User: A tyrosine ends the chain of this Holliday junction resolvase, and it lies in the site a nanobody design is modelled against.

The target is: MSNKKIGNDFESEFCEILSKNGFWVHNLAQNQTGQPADVIAVRDGGSFLIDCKVCSTGRFQLKRIEENQQLAMQHWLDMGNDEAWFALKVNDEILMIPYRRLLYAKERQSILNIDEIYERGVLLEDWVDNDY

The starting nanobody is: QVQLQESGGGLVQPGGSLRLSCTASESDIYPDSFGWYRQISGKERELVARIKGGGSRTDYSDSVKGRFTITRDNTKNTVYLQMNSLKRGDTAVYYCNARFWYYVKKYEIWGQGTQVTVSS

Backbone model:
């Protein structure tokens, strides 16, 4: 299974979970390549720009946060929107990590190991129940 | 352990202004919200204002709406409460509150409180 198909399957799964939890969601990755983020989601007046990453090894190489994604997410924040997020699929779980926590880590190290991912992440089931 | 440090309280005349500040001690912890609460003598602690996300969404109690403004500076992990048009009824100890996630658990922490006194 190609990396593109694995990523598209995760993005579709993620969007389905959000939709079932009352989010208005649009999957940008289904329609175009090279998008700086995969998902736009809205609920209860909150707006979320989200990029999806599969971490099959339980490690996340921070170089996978590409320059165009950083620019787009920073612009999103500069416009006064809510925090941007990364959804990391690790084992059978999905961890939501704020963009700014990942950017902070990227400035100081090249990889997050599994423990560091869990240290920084919110489980998706908790994330959808939280009033962000 | 994350701790909150408040500042900016004091004595002010009715109609005056004060600005409260609260800083979270850990620079790599990103609270998902900050709140200001107050405890008026003899009463239960009550919400004054809360700021969520990166600062885009705020909530105010009716008693302060239009007079108080909550903001946050995410580069400093700091939340502010600008209090204008202060009234005697605003006299209270003001507490900073932060909510954050650490190792997939949600935590809520409080500052020590700072006294605001609006003199008659």
């Amino acid at each position: 299974m190609s990396n593109k198909k694995i990523g598209n399957d995760f993005e579709s799964e993620f969007c389905e979970i959000l939709s079932k939890n009352g989010f208005w969601v649009h999957n940008l990755a289904q329609n175009q390549t090279g998008q700086p983020a995969d998902v736009i989601a809205v609920r209860d007046g909150g707006s979320f720009l989200i990029d999806c990453k599969v971490c099959s090894t339980g490690r996340f190489q921070l170089k996978r946060i590409e320059e165009n994604q950083q620019l787009a997410m920073q612009h999103w924040l500069d416009m006064g929107n809510d925090e941007a997020w990364f959804a990391l699929k690790v084992n059978d779980e999905i961890l939501m990590i704020p963009y700014r926590r990942l950017l902070y880590a990227k400035e100081r190290q090249s990889i997050l190991n599994i423990d560091e991912i869990y240290e920084r992440g919110v489980l998706l089931e908790d994330w959808v129940d939280n009033d962000y | 352990q994350v701790q909150l440090q408040e500042s900016g309280g004091g004595l002010v005349q009715p109609g005056g202004s004060l600005r409260l500040s609260c800083t979270a001690s850990e620079s790599d912890i990103y609270p998902d919200s900050f709140g200001w609460y107050r405890q008026i003598s003899g009463k239960e602690r009550e919400l004054v204002a809360r700021i969520k996300g990166g600062g885009s969404r705020t909530d105010y109690s009716d008693s302060v709406k239009g007079r108080f403004t909550i903001t946050r500076d995410n580069t400093k992990n700091t939340v502010y409460l600008q209090m204008n048009s202060l009234k005697r009824g605003d006299t209270a100890v003001y507490y900073c509150n932060a909510r954050f996630w650490y190792y997939v658990k949600k935590y809520e922490i409080w500052g020590q409180g700072t006294q605001v006194t609006v003199s008659s």

How do they meet?

Model: That tyrosine, target Y132, touches all three CDR loops of the binder. CDR1 also reaches the target helix bearing R100, R101 and Y104, CDR2 meets the acidic target residues D82 and D131, and CDR3 lies across target residues from D115 to N130. Numbering is sequential along each chain, with no antibody scheme. Every structure and binding effect here is computed rather than measured. Each variant is made from the best design so far, the parent sequence.

User: How does S27L/V104Y compare with the parent sequence in predicted affinity?

Model: It falls far short. In the parent, S27 in CDR1 hydrogen-bonds to target Y104, and V104 in CDR3 rests against target L123. The variant has no reliable placement on the target. Losing the hydroxyl or crowding L123 could be responsible, but the two mutations cannot be separated, and neither is kept.

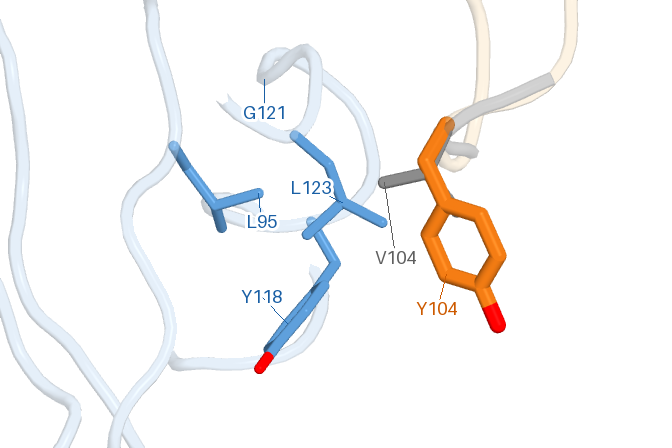
Binder V104Y is shown with the old side chain in gray, the new in orange, and target L95, Y118, G121 and L123 in blue. The close-ups each come from a single predicted structure, whose polar contacts are dashed; the text counts only contacts that most of the models share.

User: What consequence does R57P have for binding?

Model: Predicted binding becomes much weaker, so the parent stands. R57 in CDR2 forms a salt bridge with target D82, lies against G46 and Y132, and hydrogen-bonds to the Y132 backbone. Proline offers neither charge nor hydrogen-bond donor and constrains the loop, which may explain why no dependable complex emerges.

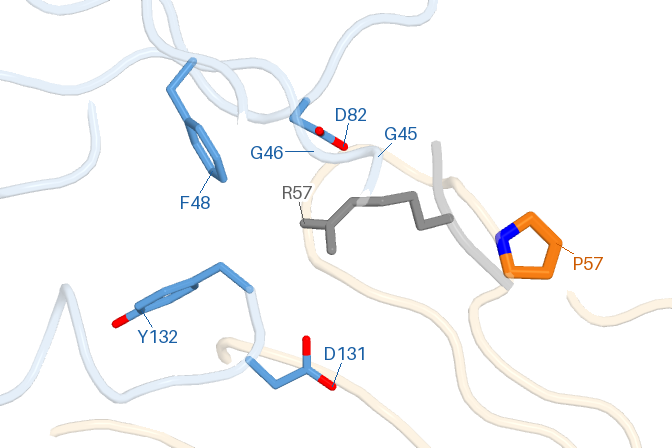
Binder R57P is laid onto the parent's pose near target G46, D82, D131 and Y132.

User: Is binding impaired by D32R?

Model: No, it is predicted to be about the same, and the parent stays. D32 in CDR1 hydrogen-bonds to target N130 and touches Y132. Arginine instead pairs with target E83, lies against W85, W127 and Y132, and bonds to the backbones of the last two. Other contacts come and go, including the loss of binder K52's salt bridge to target D131, so gains and losses plausibly cancel.

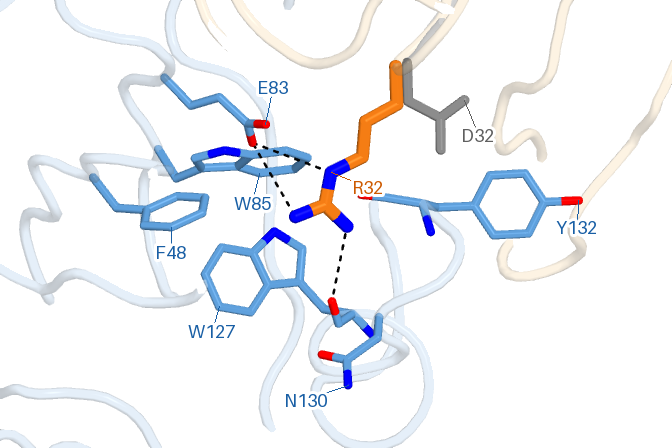
Binder D32R is shown among target E83, W85, W127, N130 and Y132.

User: How does S56R/Y102S measure up to the parent sequence?

Model: Its predicted affinity is lower, and it is set aside. S56 in CDR2 touches target N81 and hydrogen-bonds to D82, whereas arginine leans on D82 and bonds to it through its own backbone. In CDR3, Y102 hydrogen-bonds to target E119, while serine stays against that residue and bonds to its backbone. The binder also shifts, rearranging CDR1's contacts, so the cause is unclear.

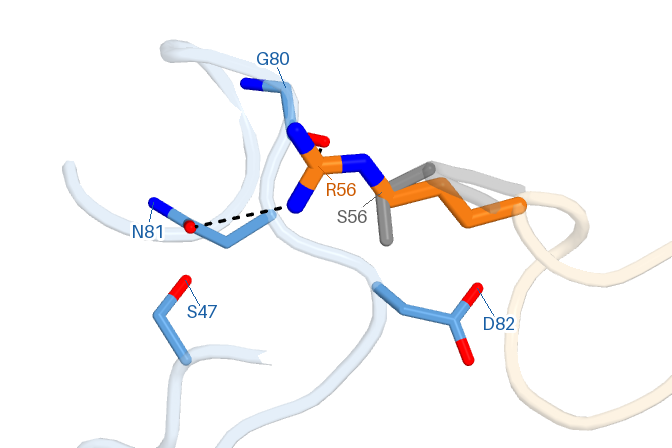
Binder S56R is shown beside target S47, G80, N81 and D82.

User: What does D28S/K106Y do to binding?

Model: Computed binding becomes far weaker, and both mutations are dropped. D28 in CDR1 sits against target Y104, with its backbone bonded to target R101, and K106 in CDR3 hydrogen-bonds to target N130. The variant cannot be placed with confidence. Removing either charged side chain could account for that.

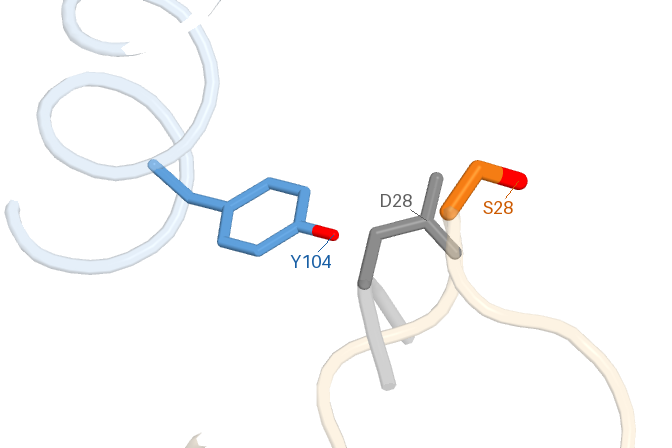
Binder D28S is shown next to target Y104.

User: Does D32Y impair binding?

Model: Yes, severely in the prediction, so aspartate stays. It bonds to target N130 and touches Y132, while the tyrosine variant finds no convincing pose. Size alone is an unlikely reason, since arginine is tolerated here. A rigid, uncharged ring may fit poorly where a flexible chain can find new partners.

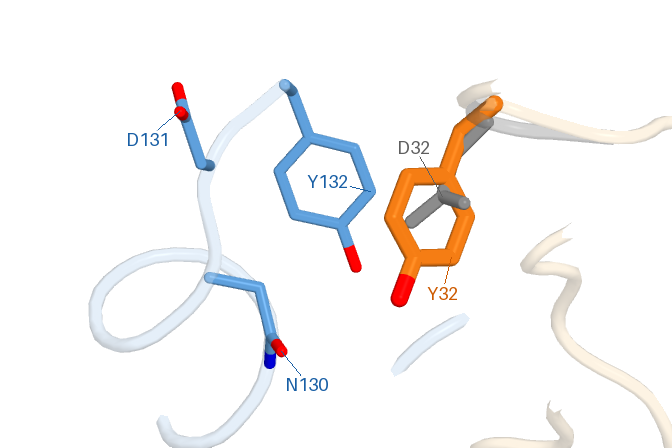
Binder D32Y is shown with target N130, D131 and Y132.

User: Where does P31V stand against the parent sequence?

Model: It outperforms it in predicted affinity and becomes the new parent. Neither proline nor valine at this CDR1 position touches the target steadily, but the neighbors change. Binder D28 gains salt bridges to target R101 and R120, and binder Y30 trades target R100 for W85. Binder D32 and R57 lose packing against target Y132 and G46, respectively. Removing proline's constraint probably lets the loop settle more favorably.

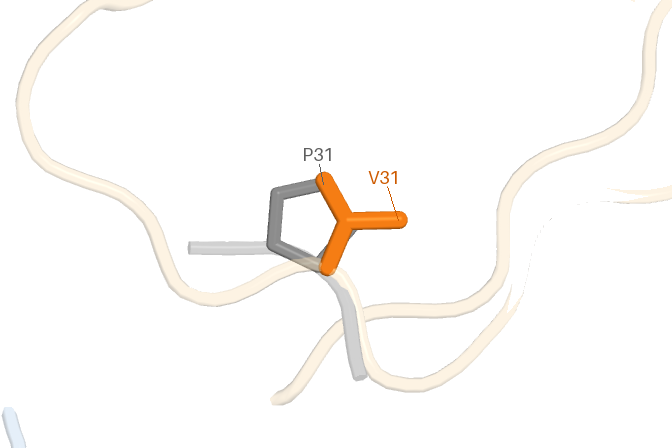
Binder P31V is shown with no target residue close enough to draw.

User: What effect does R57K/Y102R have on binding?

Model: Predicted binding becomes stronger, and both mutations carry forward. Lysine at CDR2 position 57 keeps arginine's contacts with target Y132, adding a salt bridge to D131 and a hydrogen bond to the D44 backbone. In CDR3, where Y102 now only rests on target E119, arginine adds a salt bridge to it, despite the positive target R101 nearby. Binder V104 also gains contacts with target Y118 and G121. Better charge pairing is a likely reason, though neither mutation can be credited alone.

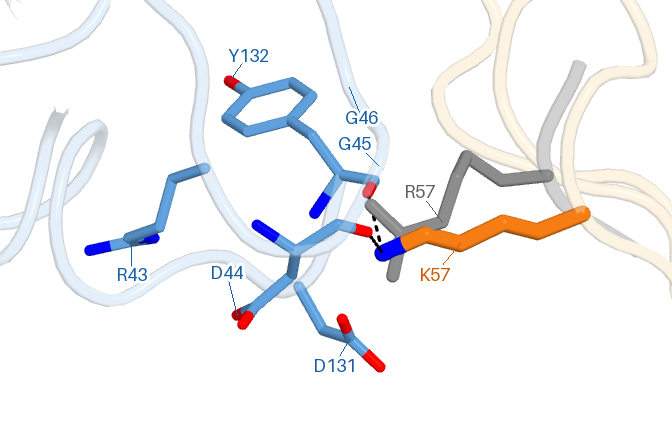
Binder R57K is shown near target D44, G45, G46, D131 and Y132.

User: Is binding impaired by S27G?

Model: Yes, it is predicted to weaken, so serine remains. In this parent, binder S27 only grazes target Y104, and glycine makes no lasting contact. Farther away, CDR2 gains backbone bonds to target D82, while CDR3 loses contacts with target N130 and G121. The local contacts explain little, though glycine may make CDR1 too flexible.

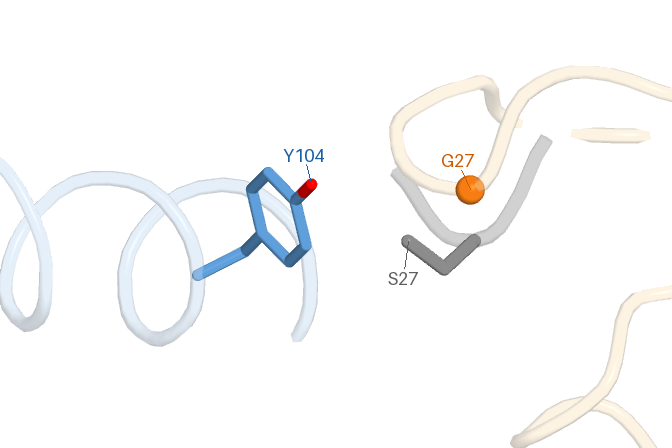
Binder S27G is shown beside target Y104.

User: How does Y30P compare with the parent sequence?

Model: It falls far below it in computed affinity and is discarded. Y30 in CDR1 hydrogen-bonds to target D82 and nestles among E83, W85, P98 and Y132. With proline, no trustworthy pose appears. The loss of a broad aromatic surface and its hydroxyl, a stiffened backbone, or both could be the cause.

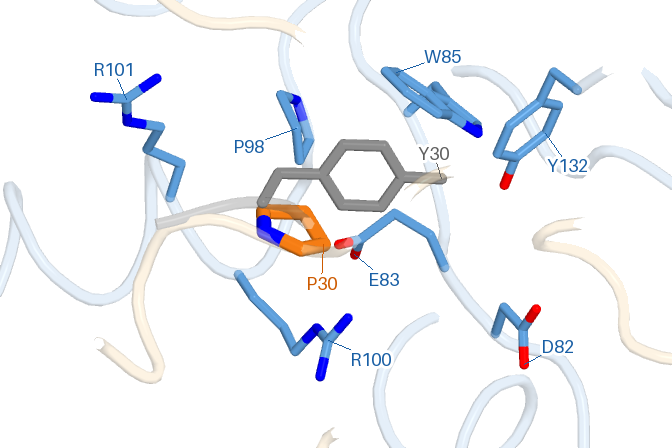
Binder Y30P is shown among target D82, E83, W85, P98 and Y132.

User: What happens to binding with Y30R/Y103G?

Model: It is predicted to become much weaker, and the parent holds. Binder Y30's ring no longer occupies the patch around target W85. In CDR3, Y103 lies against target E119 and pairs with it backbone to backbone; glycine could keep that bond but has no side chain to pack. The variant's placement is uncertain, and either missing ring could matter.

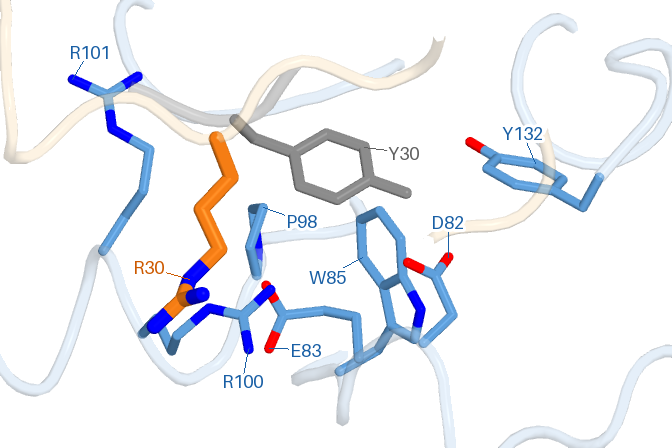
Binder Y30R is laid onto the parent's pose near target D82, E83, W85, P98 and Y132.

User: Does S56R alone impair binding?

Model: No, predicted binding is roughly preserved, and the parent is unchanged. Binder S56 has no steady target partner in this parent, and arginine merely brushes target G45, while binder V104 loses its contact with target Y118. The longer side chain seems to find little to hold.

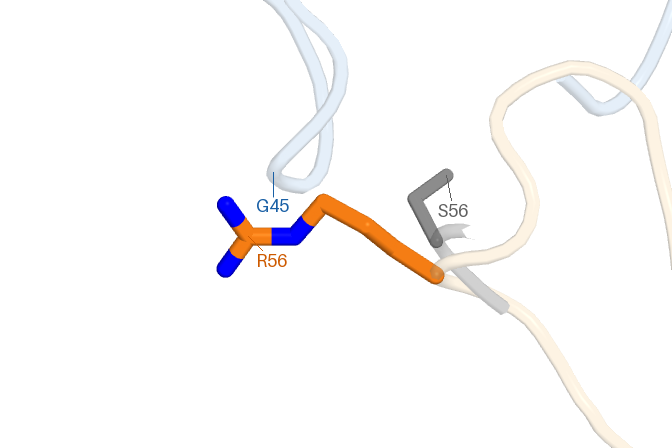
Binder S56R is shown next to target G45.

User: How does R102D/Y103S fare against the parent sequence?

Model: It falls far short in predicted affinity and is not kept. Binder R102's salt bridge to target E119 disappears, with aspartate only skimming target R101 and E119. Binder S103 keeps the backbone bond to E119 but loses tyrosine's packing. Binder D28 also loses its salt bridge to target R120. An acid facing a glutamate and a missing ring are both plausible costs.

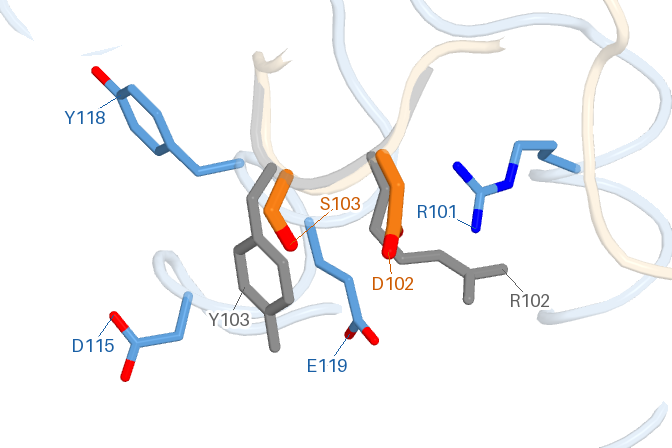
Binder R102D/Y103S is shown with target R101, D115, Y118 and E119.

User: What consequence does D28F/Y30L have for binding?

Model: Modelled binding becomes far weaker, so the parent stays. Binder D28 pairs with target R101 and R120, which phenylalanine cannot do by charge. Leucine lacks both the ring that binder Y30 sets against target W85 and a hydroxyl to offer D82. No reliable pose results, suggesting that hydrophobic bulk cannot replace this combination in CDR1.

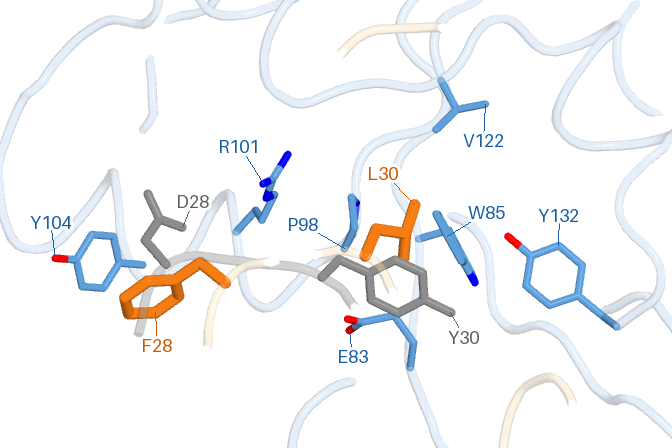
Binder D28F/Y30L is shown among target E83, W85, P98, R101, Y104 and Y132.

User: Is binding impaired by S56R/Y107I?

Model: Not at all; it is predicted to be enhanced, and this variant becomes the parent. Where binder S56 has no steady partner, arginine lies against target G45 and hydrogen-bonds to the Y132 backbone. Binder G54 and V104 lose contacts with target D82 and Y118, respectively. Since S56R alone changes little, Y107I appears to matter, by itself or together with it. The contacts do not show how, as neither residue at this CDR3 position steadily touches the target.

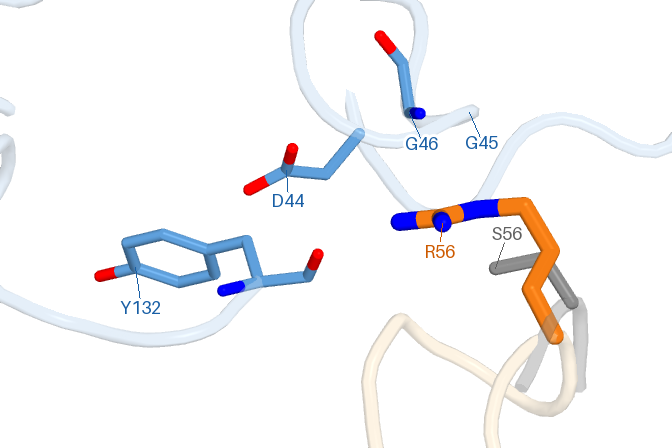
Binder S56R is shown near target D44, G45, G46 and Y132.

User: How does D32Q compare with the parent sequence?

Model: It falls short in predicted affinity, so aspartate is retained. Binder D32 hydrogen-bonds to target N130, whereas glutamine bonds to the D131 backbone and touches Y132. Binder K57 also gains contacts with target D44. These apparently do not make up for the N130 bond, as arginine's broader contacts may do in the D32R variant.

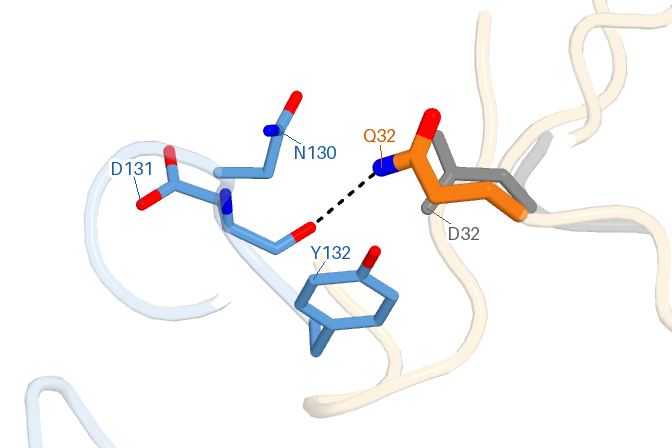
Binder D32Q is shown with target N130, D131 and Y132.

User: Which design is best overall?

Model: The one carrying P31V/S56R/R57K/Y102R/Y107I. It is predicted to bind far better than the start, and its interface is modelled with confidence.

Its sequence is: QVQLQESGGGLVQPGGSLRLSCTASESDIYVDSFGWYRQISGKERELVARIKGGGRKTDYSDSVKGRFTITRDNTKNTVYLQMNSLKRGDTAVYYCNARFWRYVKKIEIWGQGTQVTVSS

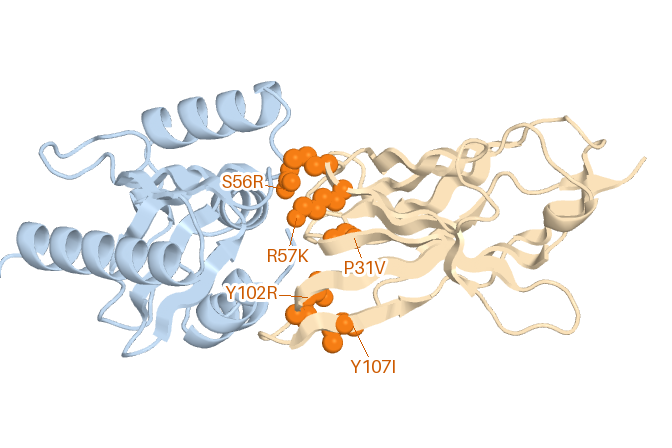
The whole final complex is shown with the target in pale blue, the binder in pale orange, and side chains that differ from the start as orange spheres.

User: What does this target want from a binder?

Model: In CDR1, the predictions favor an acid at position 28 facing target R101, tyrosine at 30 against target W85, P98 and Y132, and aspartate at 32 bonding to target N130. In CDR2, they favor basic side chains around the target's C terminus, with K52 and K57 pairing with target D131, and R56 and K57 bonding to the Y132 backbone.

In CDR3, they favor R102 and Y103 against target E119. Binder W101 and V104 supply hydrophobic contact with target V122 and L123, and binder K106 bonds to target N130, though no variant isolates any of these CDR3 residues. Positions without direct contact count too, with valine preferred at binder 31 and isoleucine at 107 alongside R56.

The predictions argue against proline at binder positions 30, 31 and 57, glycine at 27, and tyrosine or glutamine at 32. On the less certain evidence of paired mutations, they also disfavor removing the acid at 28, placing an acid at 102, or stripping the ring from 103.